Researcher: The target is an RNA polymerase sigma-70 region 4 domain-containing protein: MTKKEMEELISIKQEINAIEMSLCAPKSTYTFAFYKDYKTGYPIPKIEMGYDDGSICKDQLIKKLIATKKKLQAKIIDAERFIETQTDSELRTILRSYYINGLSQEEIGKLLGYDRSTITKKLKRFWKMKI

The starting nanobody, numbered sequentially, is: QVQLQESGGGLVQAGGSLRLSCAKSGRPLSTVAMGWFRQAPGKEREFVAAIAAYLGTTNYADSVKGRFTILRDKGMNTAYLQMNSLEPEDTAVYYCAALLLDEDTPELYEFWGQGTQVTVSS

This is the structural model for those sequences.
């Protein structure tokens, strides 16, 4: 797996969160809010102007959420396999904590007894040396 | 099948604090979000706060921003509402709500707790 593929895990998690926040917002704002909010990075529903049926908007978001979670699960499987190919157990812990478990590099440093900058350097060295 | 149980309500003086808890139990549906709503006597129920399940992003009503904090546990079975700097206008029945997904059907369900009374005296 490439660095870009591993970082996509983080982006997909952020997309899931955005969809979840959209689903819990007040019902009447979905029809027009999605139409206007696509510039802010929120999901863009394909609902035409004049639709005031929140259930149709919810159905599209639910389907997107399930598809996005399924995509994430498949990518996590690939990432787990890739991590297990690394022989260094400390490196496996760092990769899993950061890309799979979503810990900050500072939190990982606390777990392993390192500064955040040390975790950053270890990740940079790993991706620079990966073949 | 799913139950939401609120706790932590009560009587408090203005300027005081309370922490509400909402525990989800029963059928293990996938949590999308948990939140709090409130209803004062003679008024419509209003949104207070919500927290998304995956990353824990929060949203608040303008009237409570900076005073209330919504939190969740790691397992997404409990949500908390930390209420600071309480005002008499915060007096209401506070309801927990959860947005739960059955990934198999799929269907999205709203579940509501029984409510817990919060009374803020002058």
């Amino acid at each position: 797996m490439t660095k870009k593929e591993m970082e996509e895990l983080i982006s997909i998690k952020q997309e899931i969160n955005a969809i979840e926040m959209s689903l819990c917002a007040p019902k009447s704002t979905y029809t027009f809010a999605f139409y206007k909010d696509y510039k802010t990075g929120y999901p863009i529903p394909k609902i035409e102007m004049g639709y005031d049926d929140g259930s149709i908007c919810k159905d599209q978001l639910i389907k997107k959420l399930i598809a996005t979670k399924k995509k994430l699960q498949a990518k996590i499987i690939d990432a787990e396999r890739f991590i297990e190919t690394q022989t260094d157990s400390e490196l496996r812990t760092i990769l899993r904590s950061y890309y799979i478990n979503g810990l900050s590099q500072e939190e990982i440093g606390k777990l392993l007894g390192y500064d955040r900058s040390t975790i950053t350097k270890k990740l940079k060295r790993f991706w620079k040396m990966k073949i | 099948q799913v139950q939401l149980q609120e706790s932590g309500g009560g009587l408090v003086q203005a300027g005081g604090s309370l922490r509400l808890s909402c525990a989800k139990s029963g059928r293990p549906l996938s949590t999308v979000a948990m939140g709090w709503f409130r209803q004062a006597p003679g008024k419509e129920r209003e949104f207070v706060a919500a927290i998304a399940a995956y990353l824990g992003t929060t949203n608040y009503a303008d009237s409570v921003k900076g005073r209330f904090t919504i939190l969740r546990d790691k397992g997404m079975n409990t949500a908390y509402l930390q209420m600071n700097s309480l005002e008499p206008e915060d007096t209401a029945v506070y309801y927990c709500a959860a947005l739960l997904l059955d990934e198999d059907t799929p269907e999205l369900y709203e579940f509501w707790g029984q409510g817990t009374q919060v009374t803020v005296s002058s």

Modeller: All structures and binding effects here come from computed models of the complex, not from measurements.

Researcher: The first trial is p.Leu108Tyr, in CDR3, where leucine rests against target Ile62. Does the binder become less sticky?

Modeller: No, it is predicted to be about equally sticky, so leucine stays. Tyrosine keeps target Ile62 and reaches Lys58, but the binder shifts, gaining contacts elsewhere while its Pro106 leaves Ile62.

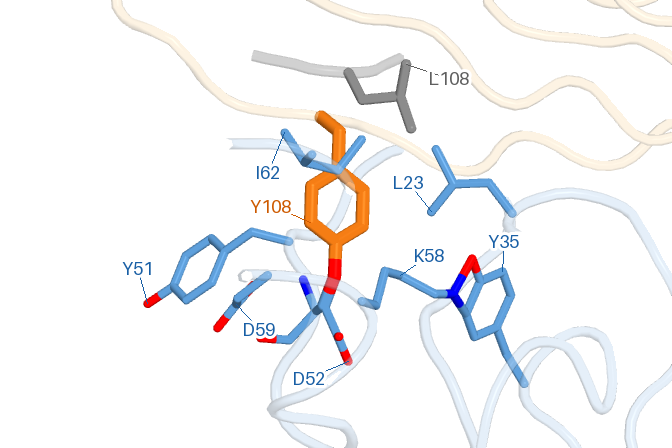
Mutation p.Leu108Tyr near target Lys58 and Ile62, with the old side chain gray, the new one orange and target residues blue. Throughout, dashed lines are the polar contacts of just the one model drawn; the description keeps to bonds found in a majority of the models.

Researcher: CDR3's Leu99 touches target Leu23 and Cys24. Is p.Leu99Tyr stronger or weaker than the parent sequence?

Modeller: Neither, it is modelled about on par and is not kept. The pose moves, and tyrosine retains only target Cys24, so a ring seems tolerated without adding anything.

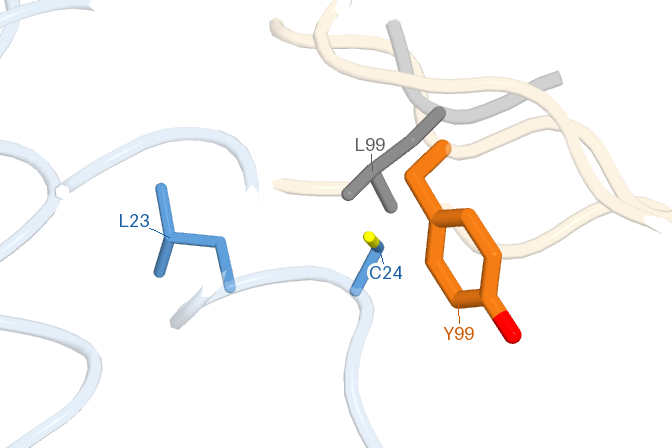
Mutation p.Leu99Tyr beside target Leu23 and Cys24.

Researcher: In CDR2, Tyr54 lies against target Lys13, Ile16 and Leu72, and its backbone hydrogen-bonds to Glu20. Does p.Tyr54Asp leave binding intact?

Modeller: No, it impairs predicted binding, and no reliable pose emerges. Aspartate probably gives up nonpolar contact while bringing a negative charge near target Glu20.

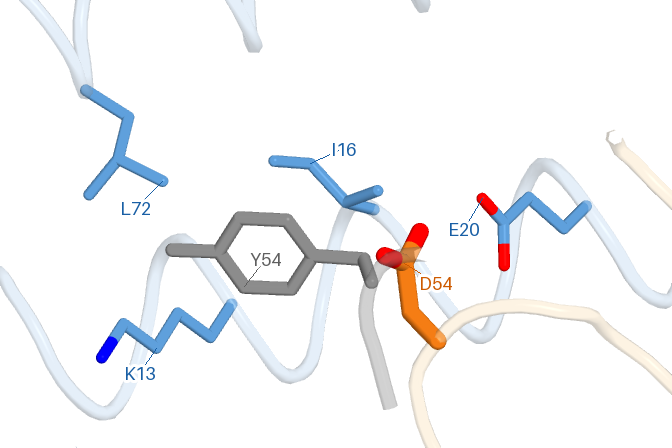
Mutation p.Tyr54Asp among target Lys13, Ile16, Glu20 and Leu72.

Researcher: CDR2's Thr57 hydrogen-bonds to target Asn17 and touches Met21. With p.Thr57Gly, is the binder less sticky?

Modeller: No, it is predicted to be stickier, and this becomes the parent sequence. Glycine bonds to target Asn17 through its backbone, and binder Phe47 gains contact with target Pro26. Losing the side chain may let the loop settle more comfortably against the helix.

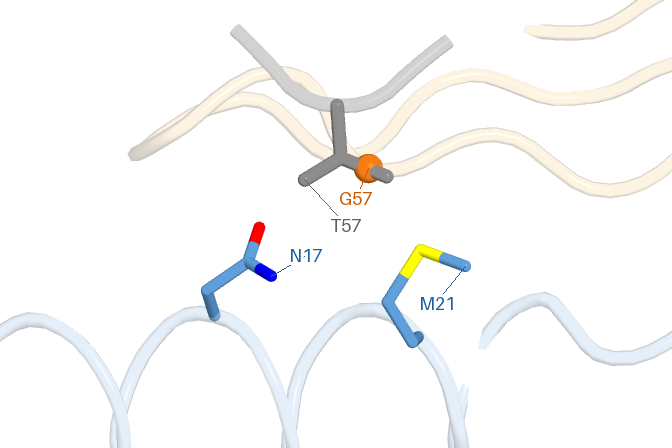
Mutation p.Thr57Gly beside target Asn17 and Met21.

Researcher: In this parent sequence, Leu108 touches target Ile62 and shares a backbone hydrogen bond with Lys46, while CDR3's Phe111 meets target Pro43. Is p.Leu108Phe with p.Phe111Val stronger or weaker?

Modeller: Far weaker in the prediction, with no trustworthy placement. The rigid ring may fit poorly, or valine may be too short, but the trial cannot separate them.

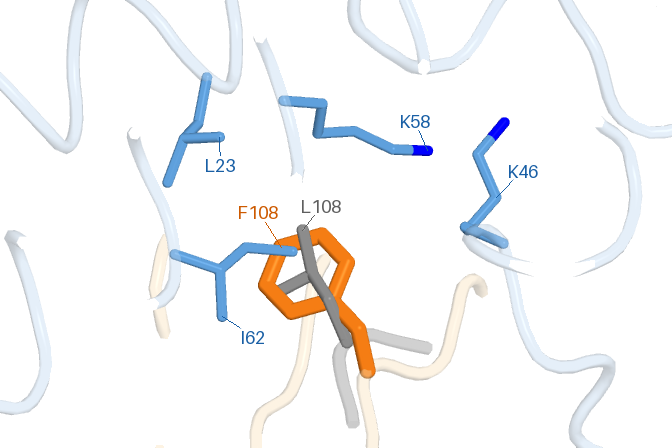
Mutation p.Leu108Phe, overlaid on the earlier pose, near target Lys46 and Ile62.

Researcher: Does p.Leu108Tyr alone, replacing that same leucine against target Ile62, leave binding intact now that the binder carries Gly57?

Modeller: No, modelled binding suffers and the pose is uncertain. The same mutation is neutral in the starting design, so tolerance for a ring here apparently depends on the rest of the binder.

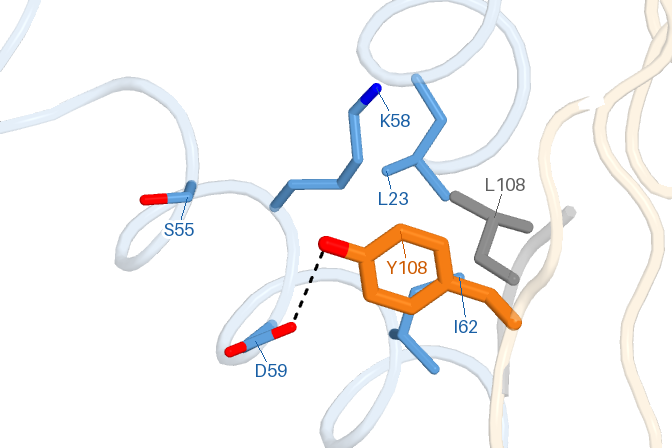
Mutation p.Leu108Tyr near target Leu23, Lys58 and Ile62.

Researcher: In CDR3, Glu107 has no lasting partner, and Phe111 touches target Pro43. Do p.Glu107Tyr and p.Phe111Tyr make the binder less sticky?

Modeller: No, expected stickiness is about the same, and the parent sequence stands. Neither tyrosine holds a steady contact, which suggests that target Pro43 contributes little.

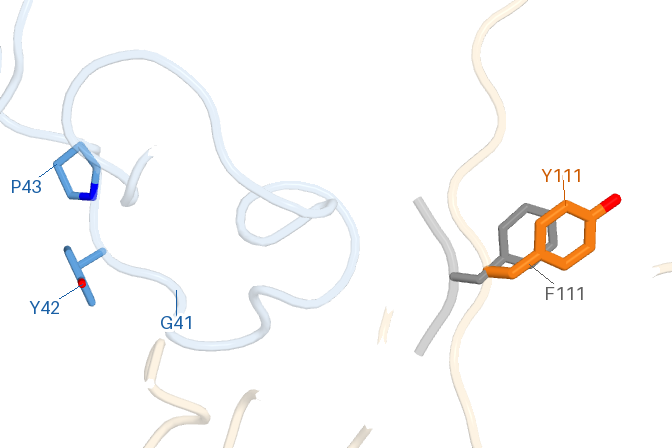
Mutation p.Phe111Tyr near target Gly41, Tyr42 and Pro43.

Researcher: In CDR1, Thr31 grazes target Glu20, while its neighbour Val32 sits against target Glu20 and Leu23. Is p.Thr31Ile with p.Val32Tyr stronger or weaker?

Modeller: Far weaker, as computed, and the binder finds no convincing position. Tyrosine may overfill valine's space against the helix, though the isoleucine could also be responsible.

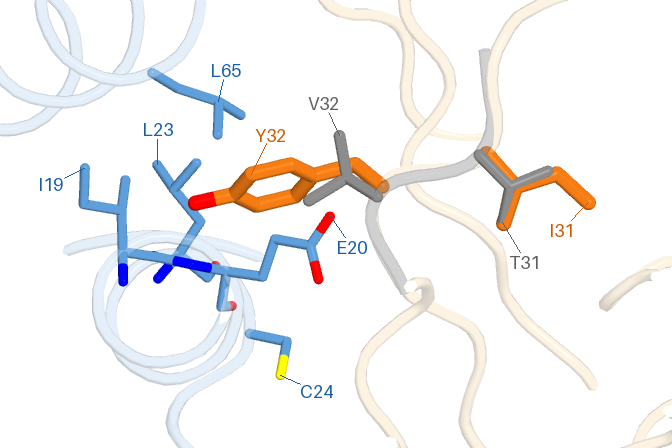
Mutations p.Val32Tyr and p.Thr31Ile, overlaid on the earlier pose, near target Glu20 and Leu23.

Researcher: Binder Leu99 now contacts target Leu23 and Phe32. Does p.Leu99Asn leave binding intact?

Modeller: No, predicted binding falls sharply, without a dependable pose. A small polar amide probably suits these greasy partners poorly, whereas the tyrosine tolerated earlier still offers a broad nonpolar face.

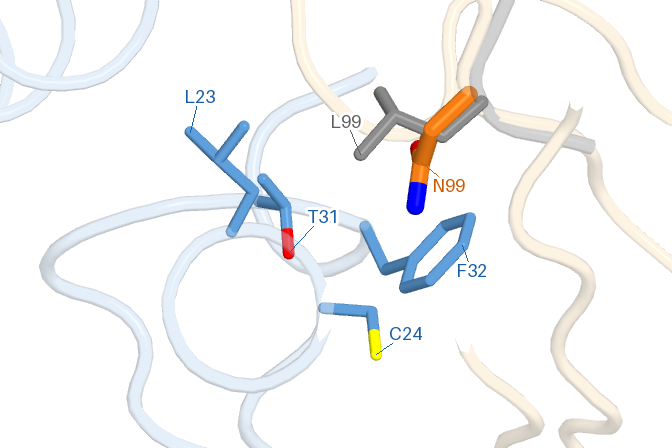
Mutation p.Leu99Asn, overlaid on the earlier pose, near target Leu23 and Phe32.

Researcher: Binder Gly57 bonds to target Asn17, and CDR3's Ala98 brushes target Phe32. With p.Gly57Ile and p.Ala98Val, is the binder less sticky?

Modeller: Yes, much less sticky in the model, with no clear docking arrangement. Crowding at position 57 would fit the earlier gain from removing threonine, but valine's share is unknown.

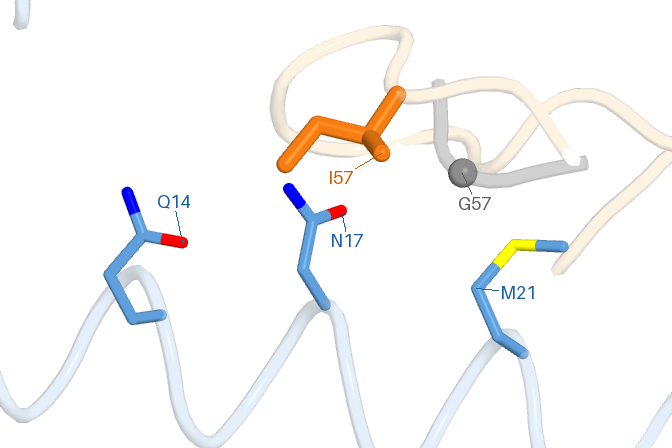
Mutation p.Gly57Ile near target Gln14, Asn17 and Met21.

Researcher: Binder Tyr54 still lies against target Lys13, Ile16 and Leu72. Is p.Tyr54Ile stronger or weaker than the parent sequence?

Modeller: Far stronger by prediction, and it is carried forward. Isoleucine contacts target Lys13, Ile16, Asn17 and Glu20, keeping the backbone bond to Glu20. The pose shifts, costing binder Ser30 its hydrogen bond to target Lys69 and binder Ala52 its contact with target Met21. A compact hydrophobic group seems to fit this helix better than either a ring or an acid.

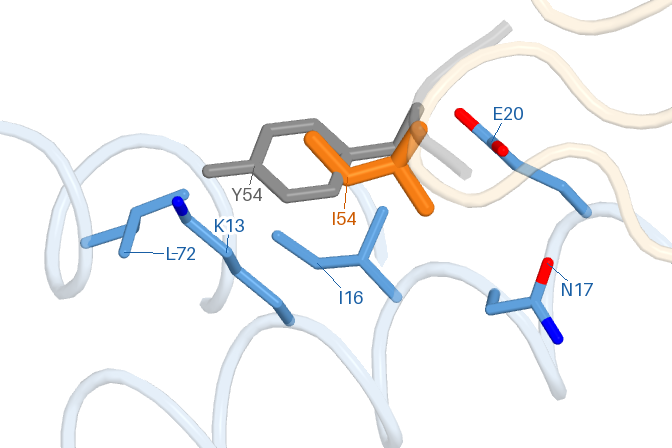
Mutation p.Tyr54Ile among target Lys13, Ile16, Asn17 and Glu20.

Researcher: CDR2's Ala52 touches target Glu20, and CDR3's Tyr109 has no stable contact. Does p.Ala52Leu with p.Tyr109Asp leave binding intact?

Modeller: Yes, and predicted binding improves, so both join the parent sequence. Leucine spans target Glu20, Met21 and Phe34, while aspartate only skims target Tyr30. The binder repositions: its Ala33 and Ala50 meet target Phe34, and its Glu110 hydrogen-bonds to target Thr31, although some contacts with target Leu23, Cys24 and Pro26 disappear. Leucine's extra packing is a plausible cause, but neither mutation is tested alone.

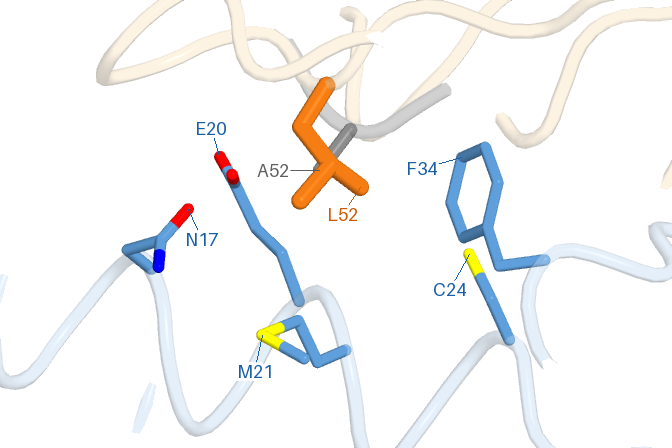
Mutation p.Ala52Leu near target Glu20, Met21 and Phe34.

Researcher: In CDR2, Ile51 makes no consistent contact, and Ala53 just reaches target Glu20. Do p.Ile51Phe and p.Ala53Val make the binder less sticky?

Modeller: Yes, it is expected to be far less sticky, and its placement is unresolved. Added bulk at either site might distort the loop carrying binder Leu52 and Ile54.

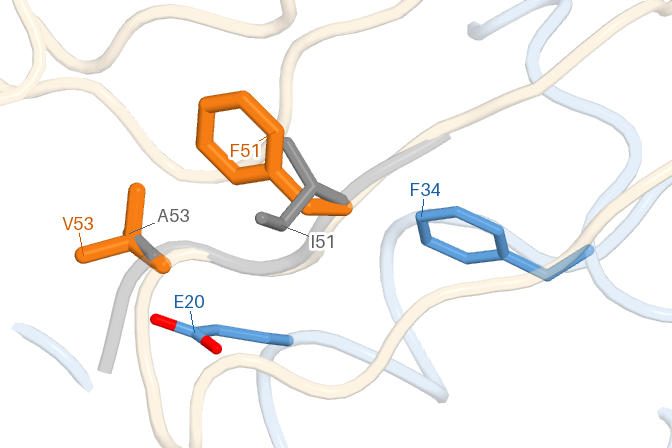
Mutations p.Ala53Val and p.Ile51Phe, overlaid on the earlier pose, near target Glu20 and Phe34.

Researcher: Binder Ala98 lightly touches target Phe32. Binder Leu108 now nestles against target Leu23, Tyr30 and Ile62, with a backbone bond to Tyr30. Is p.Ala98Gly with p.Leu108Gly stronger or weaker?

Modeller: Far weaker in the prediction, with no credible pose. Removing leucine probably empties a hydrophobic patch, and either glycine could loosen CDR3.

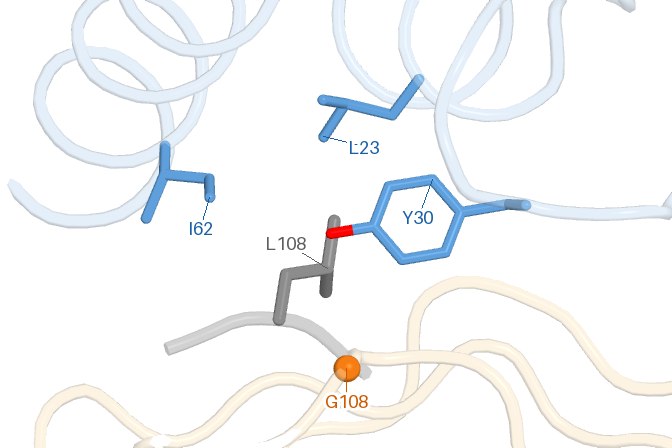
Mutation p.Leu108Gly, overlaid on the earlier pose, near target Leu23, Tyr30 and Ile62.

Researcher: With binder Leu108 in that patch and its neighbour Asp109 grazing target Tyr30, does p.Leu108Glu with p.Asp109Tyr leave binding intact?

Modeller: No, it severely impairs modelled binding. Glutamate still touches target Leu23 and Ile62 but loses Tyr30, hydrogen bond included, and the new tyrosine finds no steady partner. A charge among nonpolar groups is probably costly, though reverting position 109 may matter too.

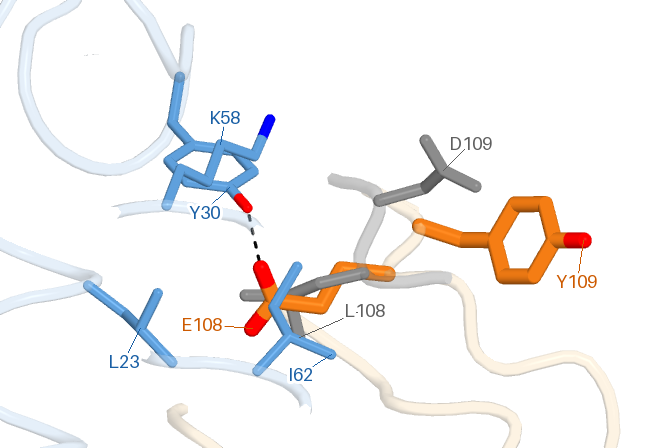
Mutations p.Leu108Glu and p.Asp109Tyr near target Leu23, Tyr30 and Ile62.

Researcher: Which design comes out best overall?

Modeller: The one carrying p.Ala52Leu, p.Tyr54Ile, p.Thr57Gly and p.Tyr109Asp. It is predicted to bind far better than the start, with moderate confidence in its interface: QVQLQESGGGLVQAGGSLRLSCAKSGRPLSTVAMGWFRQAPGKEREFVAAILAILGGTNYADSVKGRFTILRDKGMNTAYLQMNSLEPEDTAVYYCAALLLDEDTPELDEFWGQGTQVTVSS

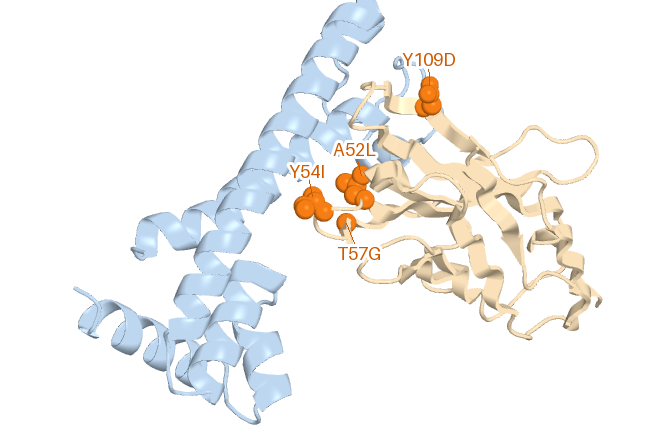
The final complex, with the target pale blue, the binder pale orange and the changed side chains as orange spheres.

Researcher: What does this target want from a binder?

Modeller: The predictions favor aliphatic side chains in CDR2: Ile54 and Leu55 along the target helix around Lys13 and Asn17, and probably binder Leu52 bridging target Met21 and Phe34. Glycine is preferred at binder position 57.

In CDR3, they favor leucines at 99 and 108, which together cover target Leu23, Tyr30, Phe32 and Ile62. Binder Leu101 and Pro106 meet target Ile66, binder Glu103 forms a salt bridge with target Lys69, and binder Glu110 hydrogen-bonds to target Thr31, though no trial varies these.

The models argue against aspartate at binder position 54 and asparagine at 99, and rings at 108 bring no gain. Less certainly, because the mutations come in pairs, they discourage glycine or glutamate at 108 and extra bulk at 31, 32, 51, 53, 57 and 98.